# Fitting a nanobody to a DUF6869 protein

Target sequence: MNALPELVSAYLIHYRSKDDALAWAYEAVDCAMHDLEHGVSLCLALIEAATNDAEIAYVASGPLEDLLTRVGCAAAEALEAPARRSSKVRLALSCVWLSPKASAYKKWYSLTQQYAYKNQGVGF

Starting nanobody: EVQLVESGGGLVQPGGSLRLSCAASGVTTSNYEMGWFRQAPGKGREFVATHMTVGTFERTNYADSVKGRFTISRDNAGNSVYLQMNSLRAEDTAVYYCLFRILTSDPSIEQPEYWGQGTQVTVSS

The two are predicted to dock like this:
Amino acid sequence: MNALPELVSAYLIHYRSKDDALAWAYEAVDCAMHDLEHGVSLCLALIEAATNDAEIAYVASGPLEDLLTRVGCAAAEALEAPARRSSKVRLALSCVWLSPKASAYKKWYSLTQQYAYKNQGVGF
Amino acid sequence: EVQLVESGGGLVQPGGSLRLSCAASGVTTSNYEMGWFRQAPGKGREFVATHMTVGTFERTNYADSVKGRFTISRDNAGNSVYLQMNSLRAEDTAVYYCLFRILTSDPSIEQPEYWGQGTQVTVSS
């Protein structure tokens, strides 16, 4: 049984150490990125468990990008409130690359311009 | 703050090659993305290629229209990026702009994006 904390830990350890025994975590995370609720929850857990910026970028470039690509605009919409609350989520969103043709592109881009880069004194 | 110096544009025949360079100075972050956008007359600015650096993590991305023909690369020692453009076509004619983008959640960053002045690439017989 792979509890969420165990899966999150194994995924990041796999990145740090390239331990093939932890490849199951990569597969489990990849599979989850087809489901809105589970995928969003897992991406947020991975982002918050990341210990440095490189790990945040790794999560952003893999599962977060996959979620936004596969689930689309609904995933981007679900990430708005988390992006408001978490600087790690904002950094992760800034590290995502999406095709301009992706359904999530406009909402994702808006989030990166509105939350990830805004000064505390935005416009006022 | 960050300053960008672009070079390498010019006139070339179809099928030819050019190499664009962009040197960034004043960089105080290790988390940034550099890359190239282009703008043809009468069109909007179009993504070409990027190279992202976040700590020890690195990644490149390309527009579909240039994959296999263009290669972005980074200077090992500095904050410079290059765009090697091979098999050039008339539709590659544009002003090419260097982008430098700070990747941060720091709200005190007032200007996260910097653009070069552009360098003209013309593909014509």
């Amino acid at each position: 049984m792979n509890a969420l904390p165990e899966l999150v830990s194994a995924y990041l350890i796999h990145y740090r150490s390239k331990d093939d025994a932890l490849a199951w975590a990569y597969e489990a995370v990849d599979c989850a990125m087809h489901d809105l609720e589970h995928g969003v929850s897992l991406c947020l857990a991975l982002i918050e468990a990341a210990t440095n910026d490189a790990e945040i970028a790794y999560v952003a470039s893999g599962p977060l990008e996959d979620l936004l690509t596969r689930v689309g605009c609904a995933a981007a919409e679900a990430l708005e409130a988390p992006a408001r609350r978490s600087s790690k989520v904002r950094l992760a969103l800034s590290c995502v690359w999406l095709s301009p043709k992706a359904s999530a592109y406009k909402k994702w881009y808006s989030l990166t311009q509105q939350y990830a880069y805004k000064n505390q004194g935005v416009g006022f | 703050e960050v300053q960008l110096v672009e070079s390498g544009g010019g006139l070339v025949q179809p099928g030819g090659s050019l190499r664009l360079s962009c040197a960034a100075s004043g960089v105080t972050t290790s988390n940034y993305e550099m890359g190239w956008f282009r703008q043809a007359p009468g069109k909007g600015r179009e993504f070409v290629a990027t190279h992202m650096t976040v700590g020890t993590f690195e990644r490149t991305n390309y527009a579909d229209s240039v994959k296999g023909r263009f290669t972005i690369s980074r200077d090992n020692a500095g904050n410079s990026v290059y765009l090697q453009m091979n098999s050039l076509r008339a539709e590659d004619t544009a002003v090419y702009y260097c982008l430098f983008r700070i990747l941060t959640s720091d709200p005190s960053i007032e200007q996260p994006e910097y653009w070069g002045q552009g360098t003209q690439v013309t593909v014509s017989s």

The target is a DUF6869 domain-containing protein from Gammaproteobacteria, and the binder is a 125-residue nanobody, numbered sequentially along its chain. Every structure and outcome here is a computed prediction, untested by experiment.

At the start, the binder's CDR2 lies against the target's helical surface from Asp53 to Glu65. CDR3 meets another helical stretch at Ser87 and Ser94, while framework residues Phe47 and Asn61 rest on the target's Trp97. Each mutant is built on the best design so far, the template, and compared with it.

## T56D

The T56D mutant is predicted to perform better than the template. In CDR2, Thr56 only grazes the target's Tyr15 and Ala54, whereas Asp56 hydrogen-bonds to Tyr15, plausibly because a carboxylate is a good acceptor for a tyrosine hydroxyl. The binder also shifts, bringing its Arg45 and Tyr97 onto the target's Phe124 and its Leu103 onto Leu91, though Asn31 and Arg59 give up hydrogen bonds. T56D joins the template.

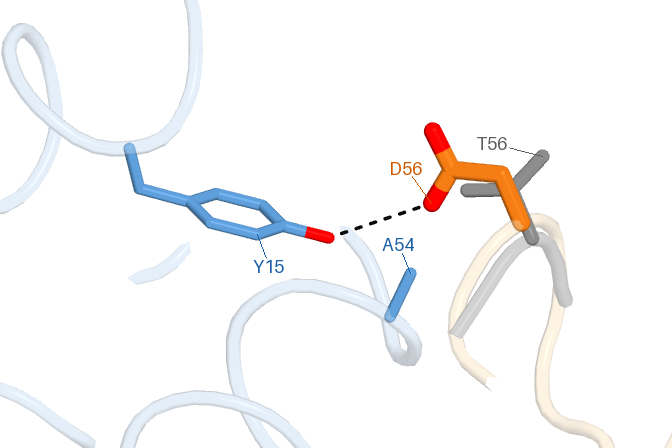
T56D beside the target's Tyr15 and Ala54, with the old side chain gray, the new one orange and target residues blue. The close-ups each come from a single predicted structure, whose polar contacts are dashed; the text goes by what most predictions agree on, which may be fewer bonds.

## P112Y

Against the target, P112Y performs worse in the prediction. Pro112 in CDR3 rests on the target's Tyr117, while the bulkier tyrosine settles on Ala116. The binder moves and loses its packing on the target's Phe124, along with that of its Leu103 on Leu91, which may outweigh the contacts it picks up. The template keeps proline.

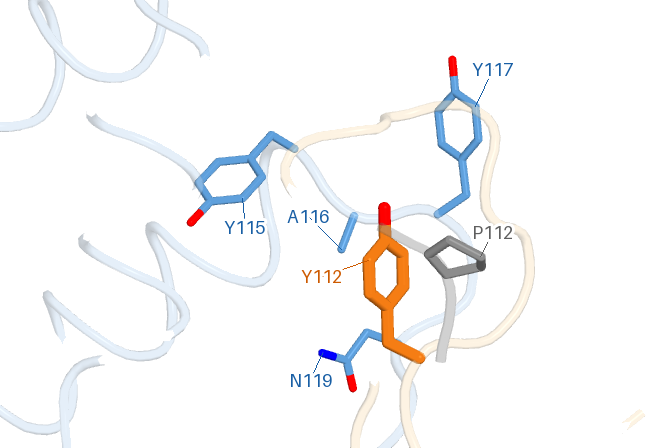
P112Y with the target's Tyr115, Ala116, Tyr117 and Asn119.

## R101K, S105R and Q111N

With R101K, S105R and Q111N together in CDR3, the binder is expected to bind less readily. Arg101 hydrogen-bonds to the backbone of the target's Ser94, and Gln111 also bonds to that serine, but their shorter replacements make neither bond. Arg105 forms a salt bridge with the target's Asp53 in place of serine's hydrogen bonds to Asp53 and Ser87. The pose shifts, and no single replacement can be blamed. None is kept.

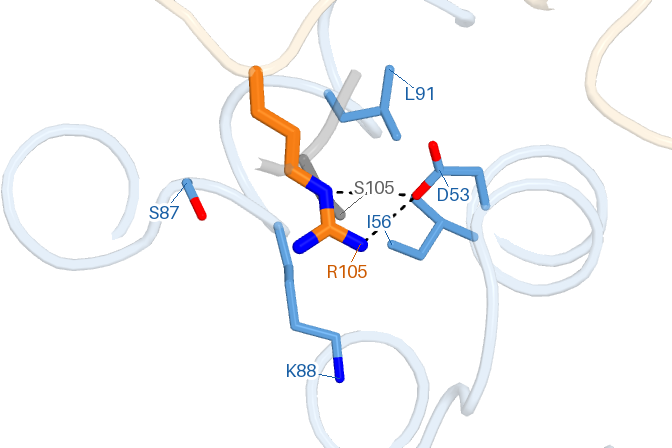
S105R among the target's Asp53, Ile56, Ser87, Lys88 and Leu91.

## E33L

Of the template and the E33L mutant, the better predicted binder is the template. Glu33 in CDR1 has no lasting contact with the target, while leucine packs against the target's Trp97. That is a reasonable hydrophobic pairing, but the binder shifts and its Asp56, Tyr97 and Leu103 lose their contacts with Tyr15, Phe124 and Leu91, respectively. The new contact seems not to repay that cost in this template, so Glu33 stays.

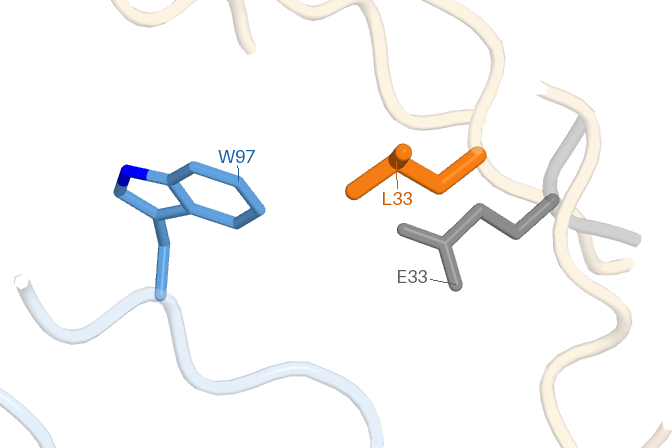
E33L next to the target's Trp97.

## S105G

The S105G mutant is modelled to engage the target about as strongly as the template does. Ser105 hydrogen-bonds to the target's Asp53 and Ser87 and packs against Lys88 and Leu91. Glycine trades these for a backbone hydrogen bond to Arg90. As the pose shifts, other contacts come and go, with the binder's Asn31 now bonding to Asp53, so the changes may simply cancel. The template is unchanged.

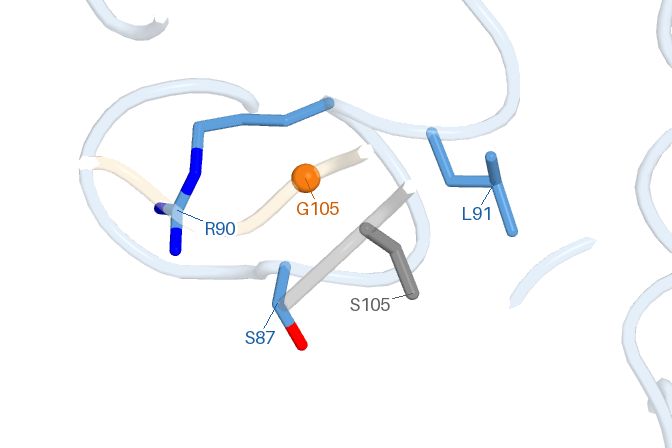
S105G, with the old binder laid onto the new pose, near the target's Ser87, Arg90 and Leu91.

## L103Y

The short version for L103Y: likely much worse binding. Both leucine and tyrosine at this CDR3 position pack against the target's Leu91 and Cys95. The losses appear elsewhere, as the binder's Asp56 lets go of Tyr15, Phe57 of Ala54 and Arg45 of Phe124. Perhaps a large, rigid ring against this helix keeps the rest of the binder from seating well. Leucine remains.

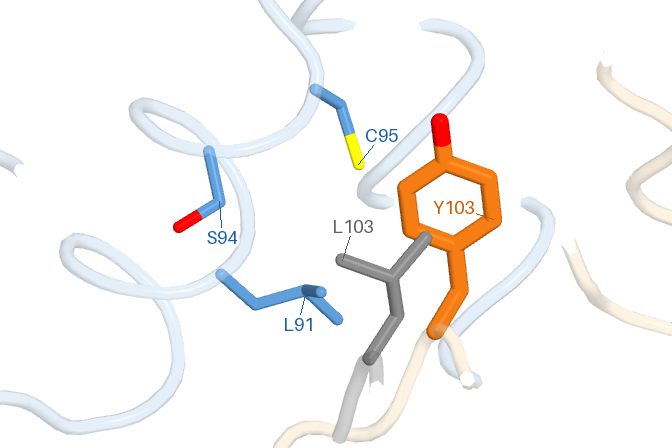
L103Y facing the target's Leu91, Ser94 and Cys95.

## R59G

R59G is predicted to fare worse than the template. Arg59 in CDR2 lies against the target's Ser61 and forms a salt bridge with Glu65, and glycine has no side chain to do either. The binder's Glu33 and Thr50 gain contacts with the target's Trp97, but these apparently cannot make up for the long, positively charged side chain. Arginine stays.

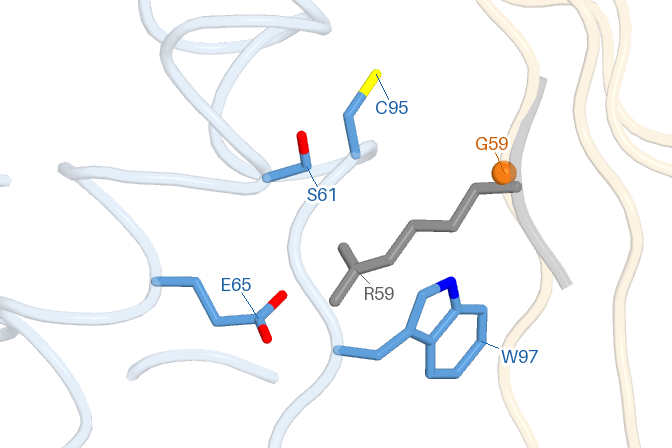
R59G with the target's Ser61, Glu65, Cys95 and Trp97.

## I109V, P112I and E113Q

The mutant combining I109V, P112I and E113Q in CDR3 outperforms the template in the prediction. Position 109 makes no steady contact either way, and Ile112 only brushes the target's Tyr117, on which proline packs.

The visible change is at binder position 113. Glutamate hydrogen-bonds to the target's Gln113, whereas glutamine packs on Tyr117, bonds to Asn119 and pairs backbone to backbone with Lys118 and Gln120, as neighboring strands do in a β-sheet. The binder's Arg101 and Gln111 also settle on Tyr117, and its Glu110 forms a salt bridge with Lys118. The strand pairing is a plausible source of the gain, though the replacements are not tested separately. All three enter the template.

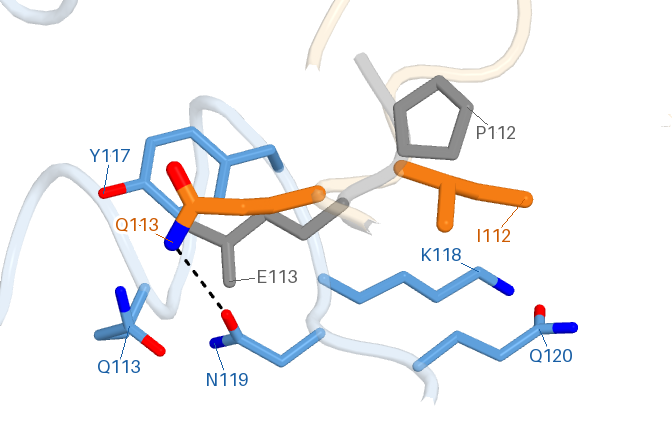
E113Q and P112I alongside the target's Gln113, Tyr117, Lys118, Asn119 and Gln120.

## V54I, L103F and Q113N

Add V54I, L103F and Q113N, and the binder is expected to bind far less readily. In CDR2, Val54 packs on the target's Asp53, Ala54 and Ala57, but isoleucine keeps only Asp53. Phe103 retains the target's Leu91 and adds Ser94, and Asn113 preserves the strand pairing. These contacts do not fully explain so large a drop. The ring at 103 is a suspect, given L103Y, but it is not isolated here. All three are discarded.

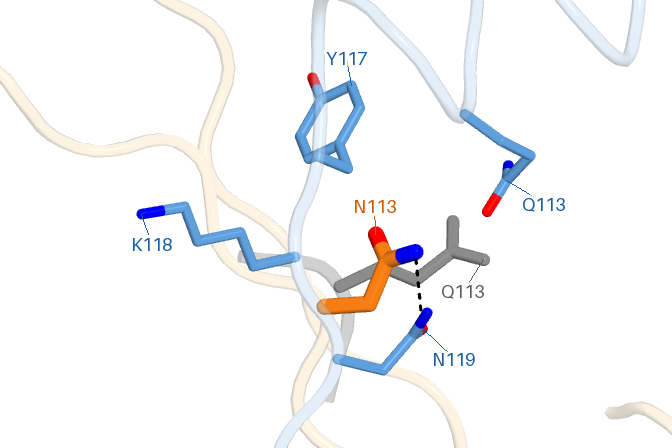
Q113N with the target's Gln113, Tyr117, Lys118 and Asn119.

## E33L again

Between the current template and its E33L mutant, the prediction favors the mutant. This time neither glutamate nor leucine has a steady target contact, and the pose holds. The binder's Arg59 gains a hydrogen bond to Ser61 and its Leu103 adds packing on Ser94 and Cys95, while Glu110 loses hold of Lys118.

Any benefit looks indirect. Perhaps the remodelled CDR3 now steadies the binder against the shift seen earlier, so a replacement that fails in one template can help in another. E33L is carried forward.

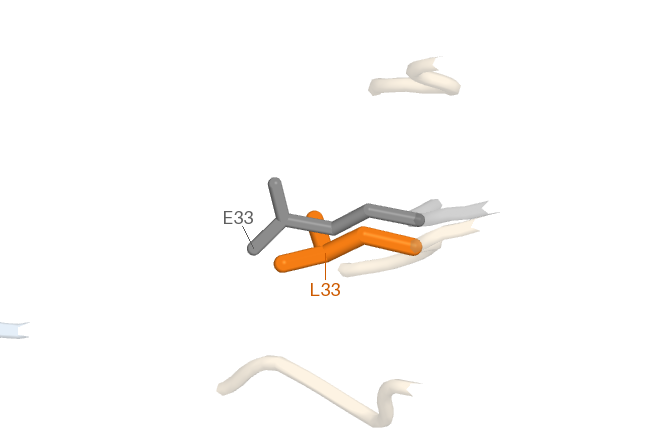
E33L, with no target residue close enough to be drawn.

## G55L, D56L and R59Y

With G55L, D56L and R59Y in CDR2, modelled engagement is far weaker than the template's. Gly55 sits lightly against the target's Ala54, Asp56 bonds to Tyr15, and Arg59 holds Ser61 and Glu65. The mutant has no reliable predicted pose, so its contacts cannot be read. Removing both charged side chains while adding bulk is a plausible cause, and the template stands.

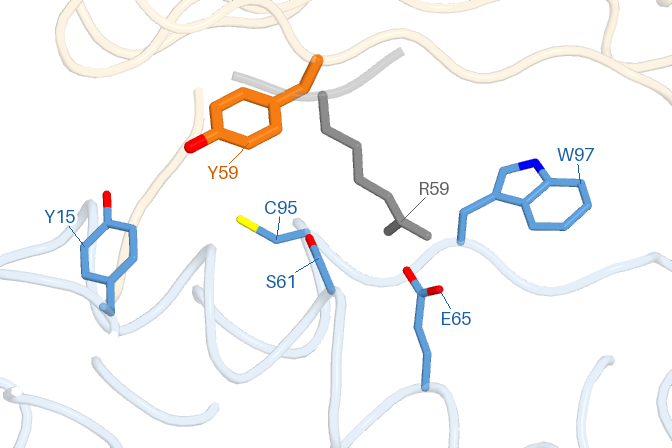
R59Y, with the mutant laid onto the earlier design's pose, near the target's Tyr15, Ser61, Glu65, Cys95 and Trp97.

## Q113D

For Q113D, the forecast is much worse binding. Aspartate still packs on the target's Tyr117, but loses glutamine's bond to Asn119 and its backbone pairing with Lys118 and Gln120. The binder's Gln111 also unpairs from Lys118. The original glutamate lacks this pairing too, while asparagine can keep it, suggesting that the strand prefers a neutral amide to an acid here. Glutamine is retained.

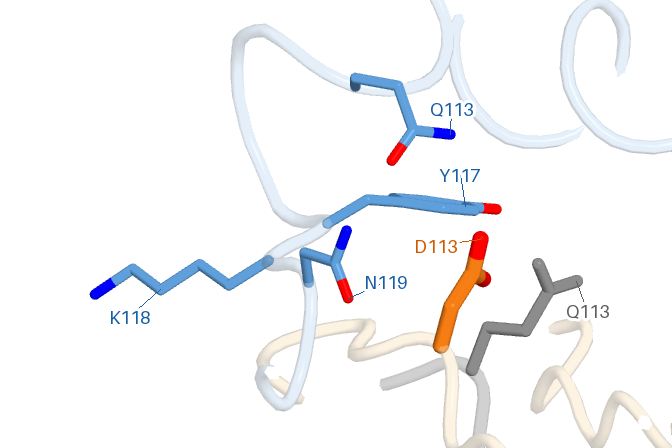
Q113D beside the target's Gln113, Tyr117, Lys118 and Asn119.

## T104S

T104S is predicted to perform on par with the template. Threonine and serine at this CDR3 position both just skim the target's Asp53 and Leu91, so threonine's extra methyl group seems to contribute little. The template keeps Thr104.

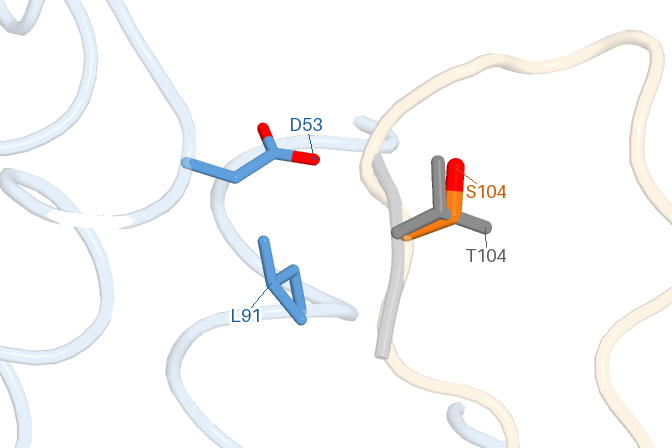
T104S near the target's Asp53 and Leu91.

## R59V

The R59V mutant does far worse in the prediction. Valine hardly reaches the target's Ser61, where arginine both packs and hydrogen-bonds, and it cannot form the salt bridge to Glu65. Contacts around the target's Trp97 also rearrange. As with glycine, the missing reach and charge are the likely explanation, and Arg59 remains.

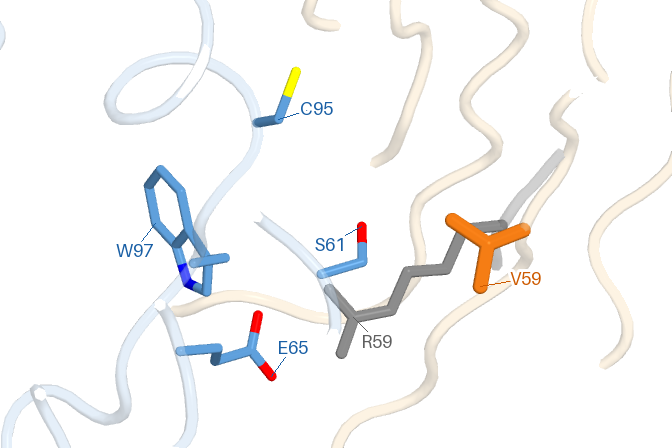
R59V with the target's Ser61, Glu65, Cys95 and Trp97.

## R101K, I102P and Q113N

Carrying R101K, I102P and Q113N in CDR3, the binder is expected to bind less readily. Lys101 hydrogen-bonds to the target's Ser94 and Thr112 but loses arginine's hold on Tyr117. Position 102 has no steady contact before or after, though proline may constrain the loop. Asn113 leaves the strand for the target's Gln113 and Ala116, and the shifted binder loses CDR2 contacts with Tyr15 and Ala54. Asparagine keeps the pairing in the earlier mutant, so its loss here may reflect the combination. None is adopted.

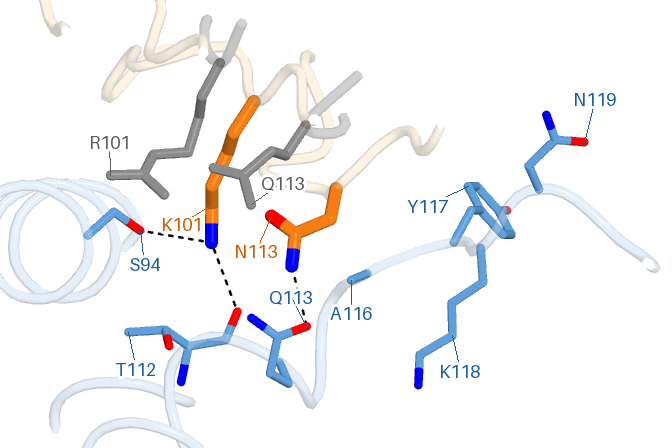
Q113N and R101K with the target's Ser94, Thr112, Gln113, Ala116, Tyr117, Lys118 and Asn119.

## The final design

The best design carries E33L, T56D, I109V, P112I and E113Q. It is predicted to bind far better than the starting nanobody, with a confidently modelled interface.

Final sequence: EVQLVESGGGLVQPGGSLRLSCAASGVTTSNYLMGWFRQAPGKGREFVATHMTVGDFERTNYADSVKGRFTISRDNAGNSVYLQMNSLRAEDTAVYYCLFRILTSDPSVEQIQYWGQGTQVTVSS

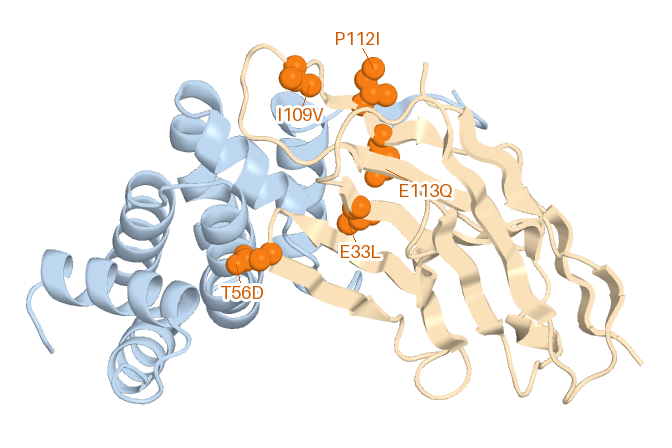
The final complex, with the target pale blue, the binder pale orange and side chains that differ from the start shown as orange spheres.

## What this target wants

On the target's helices, the predictions favor a CDR2 with charged side chains flanking a hydrophobic patch. The binder's Asp56 accepts a hydrogen bond from Tyr15, Arg59 reaches Ser61 and Glu65, and Val54 and Phe57 cover Ala54 and Ala57. In CDR3, they favor an aliphatic Leu103 against Leu91, Ser94 and Cys95, with Arg101 spanning Ser94 and Tyr117.

Near the target's C-terminus, they favor strand pairing. The binder's Gln111, Gln113 and Trp115 run along the target's Lys118 to Gln120, with a neutral amide preferred at binder position 113. Framework residues complete the interface by covering the target's Trp97, Val122 and Phe124.

In the binder, the predictions argue against losing arginine at 59, an aromatic ring at 103, tyrosine at 112 and an acid at 113. Positions 104 and 105 tolerate smaller residues, and leucine at 33 is favored only in the template with the remodelled CDR3.